Substitutions in a minibinder against ribonuclease VapC

The target was ribonuclease VapC from Arcanobacterium.

Target sequence: MKYLLDTNVISALRRPEKNQSVFDWAKNIPPEDTYICSLTAAEIGRGIKAIAAKDELQARVLTQWFEGQVLPAFSGRILSFDLDAALIFRNFEVPAKAPIDDAYIAAIAQAHGLTVVSRNTKHFLPLGIDVVSP

Starting binder sequence: DERDEVVERILEEQQKKQEEARKRKGDERTRRRVSMVLFLIWLYIMFALYKGKITPEDAIELFRELAEKVLNADEDEIAEIIEEAKKTFQ

Predicted starting complex, target first:
């Protein structure tokens, strides 16, 4: 089974003391079966920019983690929102049934036959896609 | 506190090793696999550190040792390193 990790799962892997269930789940999964999408990269980058206004040192640490560790680790396994995903996305009832950002992630996952891994599975269940909690 | 400082040092070591991995001689598939395994080793060590299974000092030394092993490994050796790491951090 192959997995698309949502943004909060990737972010959780930086802080194991606060997210032990995510680490326990991740250690049992072949890492080559894990993916992220480019929208997660955008979301993390925007979050770091927001932090930089208040805590530049922390923003630098997060940038080093994301750009120096996460991006290399997922090289070749970072998926884009393309036409196939768009044709799936157009059928989702959003924002009425689920957050729009989660629907983009769900569409990418479905286009590639991936199961979404999320700590907020309730955001994905109304979309009718495969989702698991770590 | 002192644990947070060690975590930051291990993160810096990981970033240095990832840069070495991107410059590694060989095909692109192998370089990507090495980068993936370096991240996996980091996860296992951070997990063991936060579970209290190793000390912060031992975590840094163990990461350096395993990362250097991965950087010098061929594809067959990488698979063995992954399995050994899984057993070590169970």
């Amino acid at each position: 089974m192959k997995y698309l990790l949502d943004t909060n799962v990737i972010s959780a892997l930086r802080r194991p003391e606060k997210n032990q269930s995510v680490f326990d789940w991740a250690k049992n999964i072949p890492p080559e079966d894990t993916y992220i999408c480019s929208l997660t990269a955008a979301e993390i980058g925007r979050g770091i920019k927001a932090i930089a206004a208040k805590d530049e040192l922390q923003a630098r640490v997060l940038t080093q983690w994301f750009e120096g560790q996460v991006l290399p680790a997922f090289s070749g396994r970072i998926l884009s929102f393309d036409l196939d995903a768009a044709l799936i996305f157009r059928n989702f009832e959003v924002p009425a049934k689920a957050p729009i950002d989660d629907a983009y992630i769900a569409a990418i996952a479905q286009a590639h036959g991936l199961t979404v891994v999320s700590r907020n599975t309730k955001h994905f269940l109304p979309l009718g896609i495969d989702v698991v909690s770590p | 506190d002192e644990r947070d400082e060690v975590v930051e040092r291990i993160l810096e070591e990981q970033q240095k090793k990832q840069e070495e991995a991107r410059k590694r001689k060989g095909d692109e598939r192998t370089r990507r696999r090495v980068s993936m395994v370096l991240f996996l080793i980091w996860l296992y060590i951070m997990f063991a550190l936060y579970k209290g299974k190793i000390t912060p000092e031992d975590a840094i030394e163990l990461f350096r040792e395993l990362a250097e092993k991965v950087l010098n490994a061929d594809e067959d050796e990488i698979a063995e390193i992954i399995e050994e790491a899984k057993k070590t951090f169970q």

Every structure described here was computed, and every outcome rests on a prediction model's score for the interface rather than on a measurement.

Trial 1. The substitutions M36F and Y50H, both in the binder's second helix, gave a variant inferior to the starting design by the score. M36 had rested against the target's P31, E32 and R77, while Y50 had lain against its P16 and E17 and formed a hydrogen bond to E17. The variant could not be placed on the target with confidence, so its new contacts were unknown. A rigid ring in place of flexible methionine, or a shorter ring in place of tyrosine, could each have disturbed the fit.

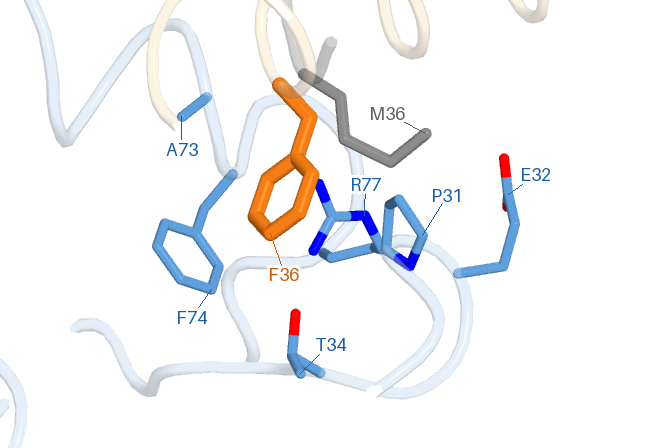
M36F is shown near the target's P31, E32 and R77, with the old side chain gray, the new one orange and target residues blue. Throughout, dashed lines are the polar contacts of just the one model drawn; some don't hold up in repeat predictions, and the text doesn't count them.

Trial 2. Q14M in the first helix, together with L43Y in the second, was also inferior to the starting design. Q14 had touched the target's Q69, and L43 had met the hydrophobic side chains of its L13 and F23. No reliable binding arrangement emerged for the variant. Tyrosine may have been too large or polar for the leucine's place, but its effect could not be separated from that of the methionine.

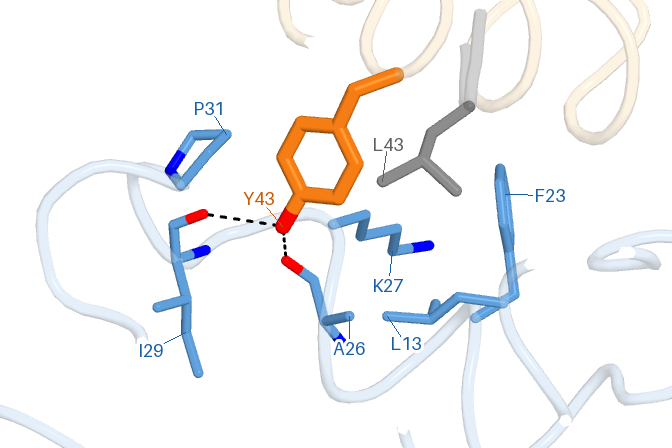
L43Y is shown with the target's L13, F23, K27 and P31.

Trial 3. Q14I alone was superior by the score and became the working design. Isoleucine lay against the target's Q69, as glutamine had. Elsewhere, the binder's Q18 gained a hydrogen bond to the backbone of the target's G68, and the binder's M46 came into contact with the target's P16. Since position 14 kept the same partner, the compact, branched side chain may have helped by letting the helices settle more favorably on the target.

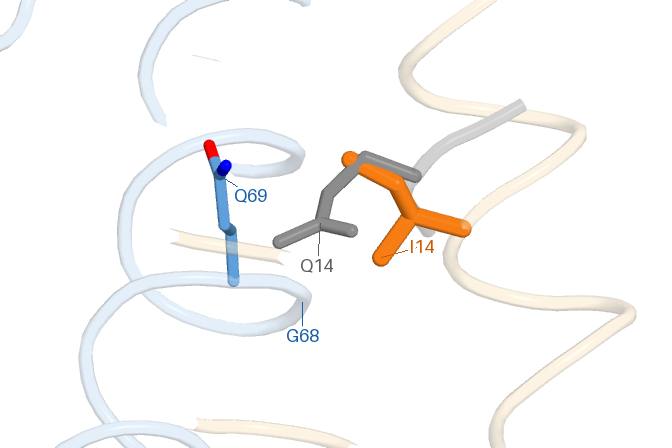
Q14I is shown beside the target's G68 and Q69.

Trial 4. Combining E8A and Q15Y in the first helix produced a variant inferior to the working design. E8 had packed against the target's V61, whereas alanine only grazed its Q64. Q15 had made light contact with the target's Q64 and G68, and tyrosine found no lasting partner despite its larger surface. Both positions thus lost some contact, and either could have accounted for the decline.

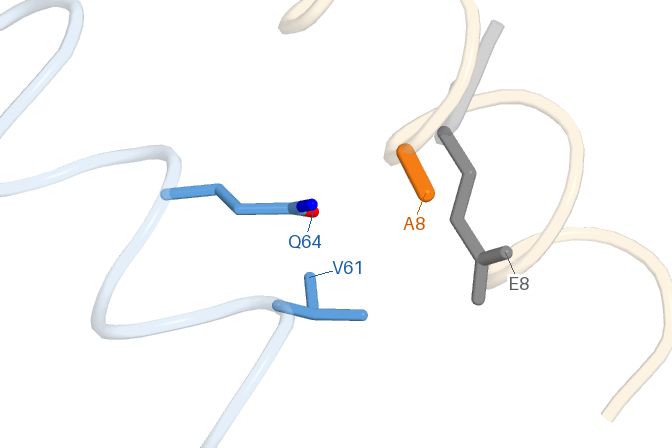
E8A is shown with the target's V61 and Q64.

Trial 5. M36A left the score essentially unchanged and was not retained. Methionine had packed against the target's P31 and E32, while alanine only brushed its P31, A73 and R77. The binder's Q15 made firmer contact with the target's G68. The long side chain at position 36 therefore appeared dispensable, although it visibly occupied part of the interface.

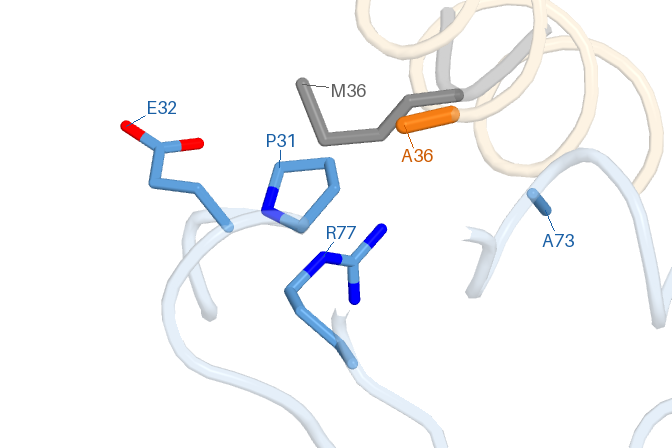
M36A is shown among the target's P31, E32, A73 and R77.

Trial 6. With Y50K, the binder was inferior by the score. In the working design, the tyrosine lay against the target's R15 and E17, which carry opposite charges. Lysine kept contact with E17 but brought its positive charge close to R15. Repulsion, the loss of the broad aromatic surface, or both probably outweighed any attraction to the glutamate.

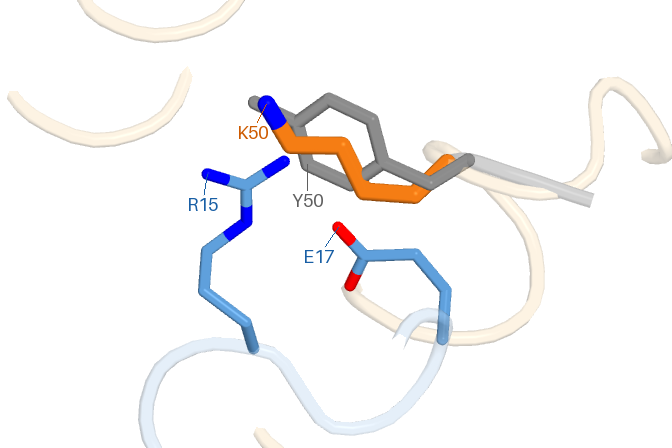
Y50K is shown next to the target's R15 and E17.

Trial 7. F47A, in the second helix, was far inferior to the working design. The phenylalanine had packed against the target's P16, E17, Q20 and F23, and without it the model found no convincing placement for the binder. An aromatic ring offers a wide nonpolar face to proline and phenylalanine, which a methyl group cannot replace. Because this substitution was made alone, it marked F47 as a likely anchor of the predicted interface.

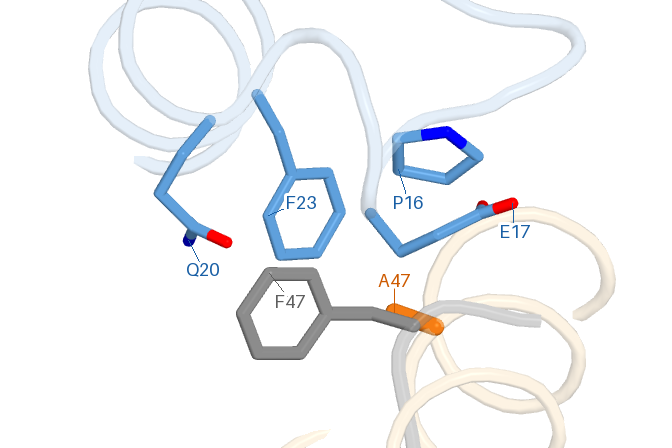
F47A is shown with the target's P16, E17, Q20 and F23.

Trial 8. The score placed I14Y far below the working design. Isoleucine had rested on the target's Q69, but the tyrosine variant had no dependable docked structure. Position 14 had accommodated glutamine and done better with isoleucine, so a plausible inference was that it lacked room for a long, rigid aromatic side chain.

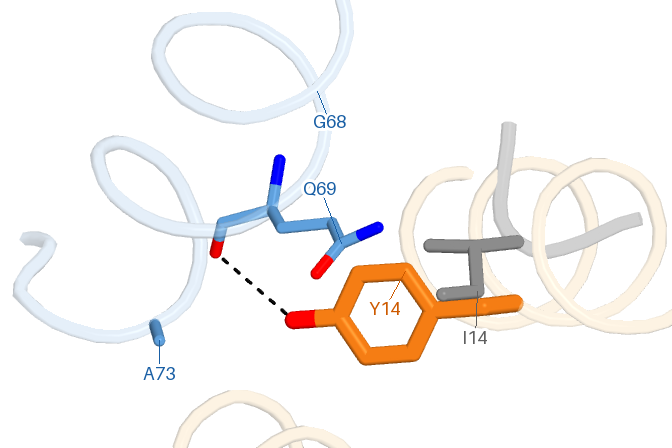
I14Y is shown near the target's G68, Q69 and A73.

Trial 9. The pair Q18T and Y50D proved inferior by the score. Q18, in the first helix, had hydrogen bonded to the backbone of the target's G68 and packed against its P72; the shorter threonine held neither contact. Aspartate at position 50 still touched the target's E17, but placed two negative charges together. The binder's E8 also lost contact with the target's V61, while the binder's R3 gained a hydrogen bond to the backbone of the target's R14 and came near the like charges of R14 and R15. The loss could not be assigned to one substitution, although a charge of either sign at position 50 had now met a like charge on the target.

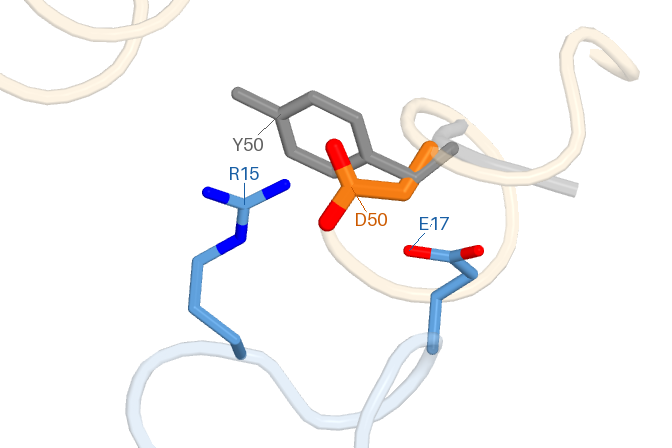
Y50D is shown beside the target's R15 and E17.

Trial 10. L40Q, in the second helix, was superior by the score and joined Q14I in the working design. Glutamine packed against the target's P31 just as leucine had, so the local contacts did not explain the gain. The differences lay elsewhere: the binder's L43 reached the target's P16, and F89, in the binder's fourth helix, came to rest against the target's F23 and K27. The more polar side chain may have permitted a small shift in how the binder sat.

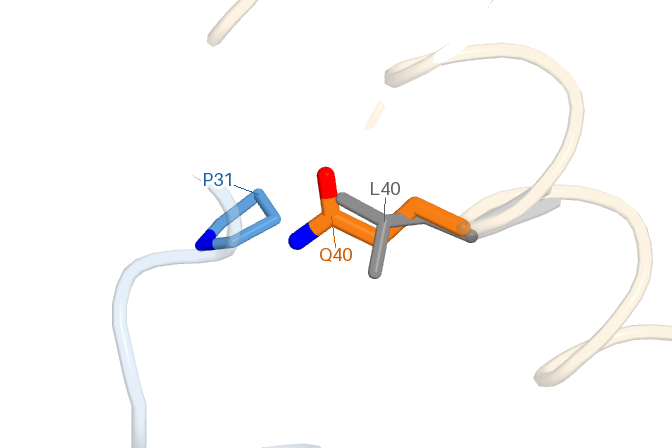
L40Q is shown with the target's P31.

Trial 11. F89I was about level with the working design and was not carried forward. Phenylalanine had contacted the target's F23 and K27, and isoleucine kept only F23. A smaller hydrophobic side chain apparently sufficed here, and the contact with K27 seemed to contribute little.

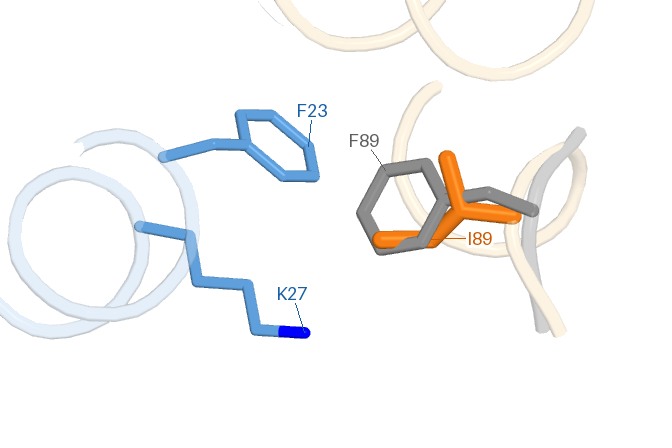
F89I is shown next to the target's F23 and K27.

Trial 12. Together, F39Y and M46F in the second helix were far inferior by the score. F39 had sat against the target's L13, Q69 and A73, and M46 against its P16. The variant's position on the target was too uncertain for new contacts to be read. Tyrosine added a hydroxyl to a largely nonpolar site, and phenylalanine put a rigid ring beside the proline. Either might have crowded the interface, but neither was tested alone.

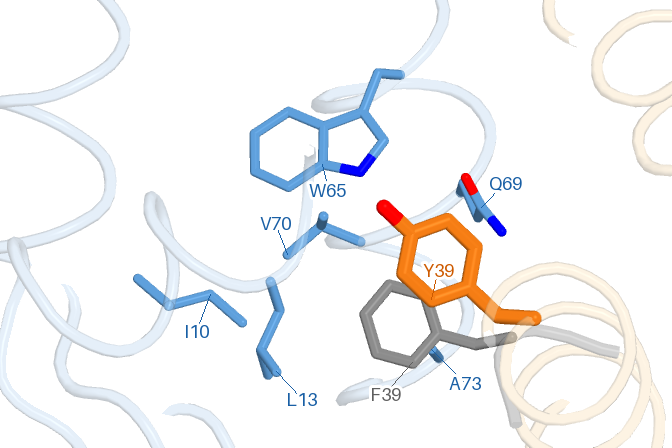
F39Y, with the variant laid onto the earlier design's pose, is shown among the target's I10, L13, W65, Q69, V70 and A73.

Trial 13. E8A, this time paired with E28Y in the second helix, was inferior to the working design. E8 had lightly touched the target's V61 and Q64, and alanine retained only a slight contact with Q64. E28 had no consistent target partner, and tyrosine merely skimmed the target's S75. Such small contact changes did not explain the result. Both variants containing E8A had fared worse, which cast suspicion on it without isolating it.

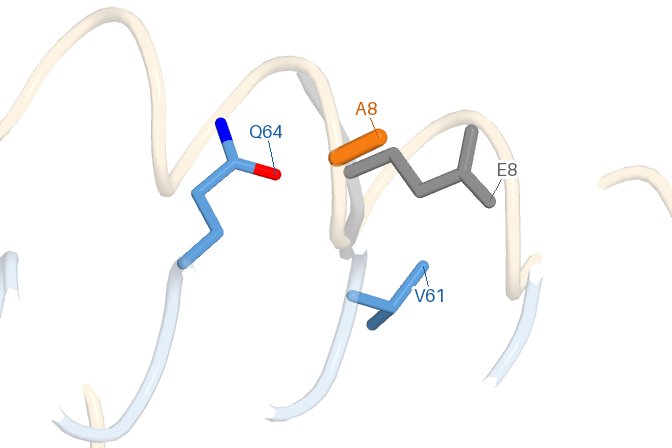
E8A is shown near the target's V61 and Q64.

Trial 14. M46T with E83Q gave a variant superior by the score, and both substitutions entered the working design. Threonine preserved the methionine's contact with the target's P16 using a shorter side chain. Position 83, in the fourth helix, had no stable contact with the target as either glutamate or glutamine. A closer fit beside the proline or the removal of a negative charge might have helped, but the contacts did not establish which substitution mattered.

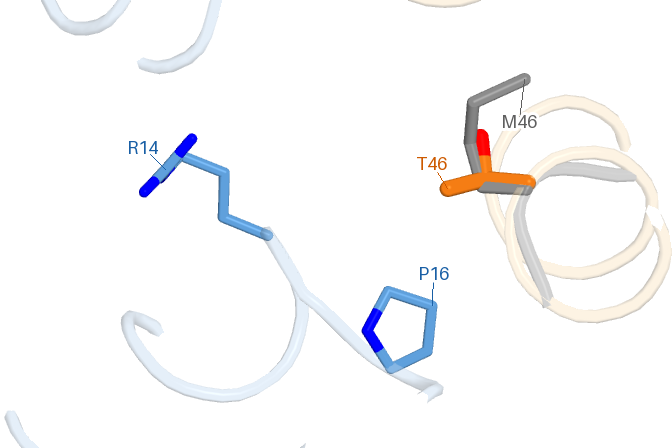
M46T is shown with the target's R14 and P16.

Trial 15. The double substitution F39M and F47H was inferior to the working design. F39 had packed against the target's L13, V70 and A73; methionine kept V70 and A73, lost L13, and added Q69 and F74. Histidine at position 47 retained the target's P16 and F23 and formed a hydrogen bond to its Q20, but lost contact with its E17. The new contacts evidently did not compensate, perhaps because flexible methionine or polar histidine covered these surfaces less well than phenylalanine had.

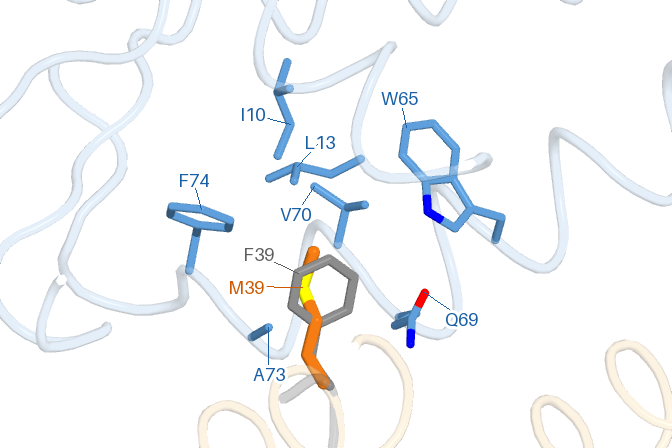
F39M is shown among the target's L13, Q69, V70, A73 and F74.

Trial 16. L43V, combined with V70A in the binder's third helix, made no appreciable difference to the score, and neither was kept. Valine at position 43 maintained contact with the target's P16 and F23 but no longer reached its L13, while the binder's F39 gained contact with the target's I10. The binder's position 70 had no persistent target contact before or after. The site around position 43 seemed to tolerate a smaller aliphatic side chain, at least in this combination.

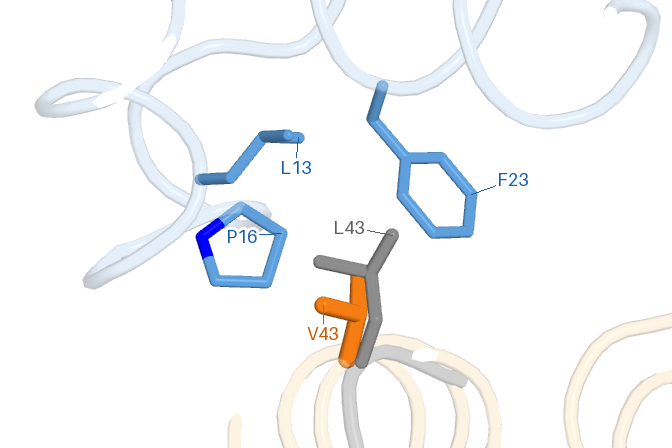
L43V is shown with the target's L13, P16 and F23.

The best design was the one reached in trial 14, carrying Q14I, L40Q, M46T and E83Q. It was far superior to the starting design by the score, and its interface was predicted with confidence.

Final binder sequence: DERDEVVERILEEIQKKQEEARKRKGDERTRRRVSMVLFQIWLYITFALYKGKITPEDAIELFRELAEKVLNADEDEIAEIIQEAKKTFQ

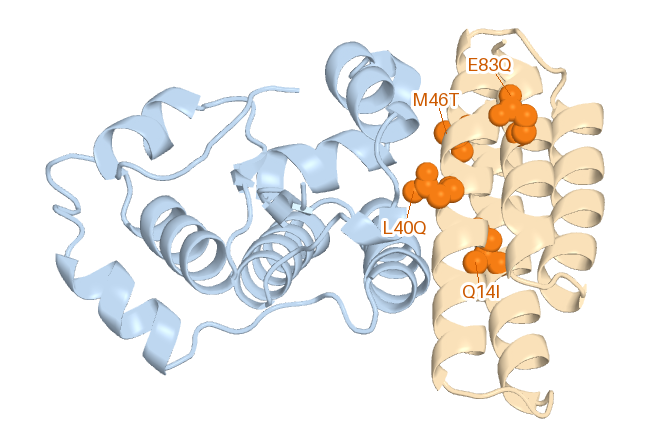
The whole final complex is shown with the target pale blue, the binder pale orange and the side chains that differ from the start as orange spheres.

The predictions favored a binder whose second helix laid nonpolar side chains along the target. The clearest requirement was phenylalanine at position 47, against the target's P16, E17, Q20 and F23. Beside it, the preferred design had leucine at 43, with valine apparently tolerated, and phenylalanine at 39 against the target's L13, V70 and A73, although these were only varied in pairs. The binder's W42 and Y44 added aromatic contacts that were never tested. At position 50, neutral tyrosine was favored between the target's R15 and E17.

On the first helix, the predictions favored isoleucine at 14 against the target's Q69, and the best design kept Q18, which could reach the backbone of the target's G68. Glutamine was preferred to leucine at 40, and threonine at 46 was favored in combination with glutamine at 83. Position 36 accepted alanine and position 89 accepted isoleucine. The clearest changes to avoid were removing the ring at 47, putting tyrosine at 14 and putting lysine at 50. Paired substitutions gave weaker warnings against aspartate at 50, shorter side chains at 8 and 18, and added aromatic bulk at 36, 39, 43 or 46.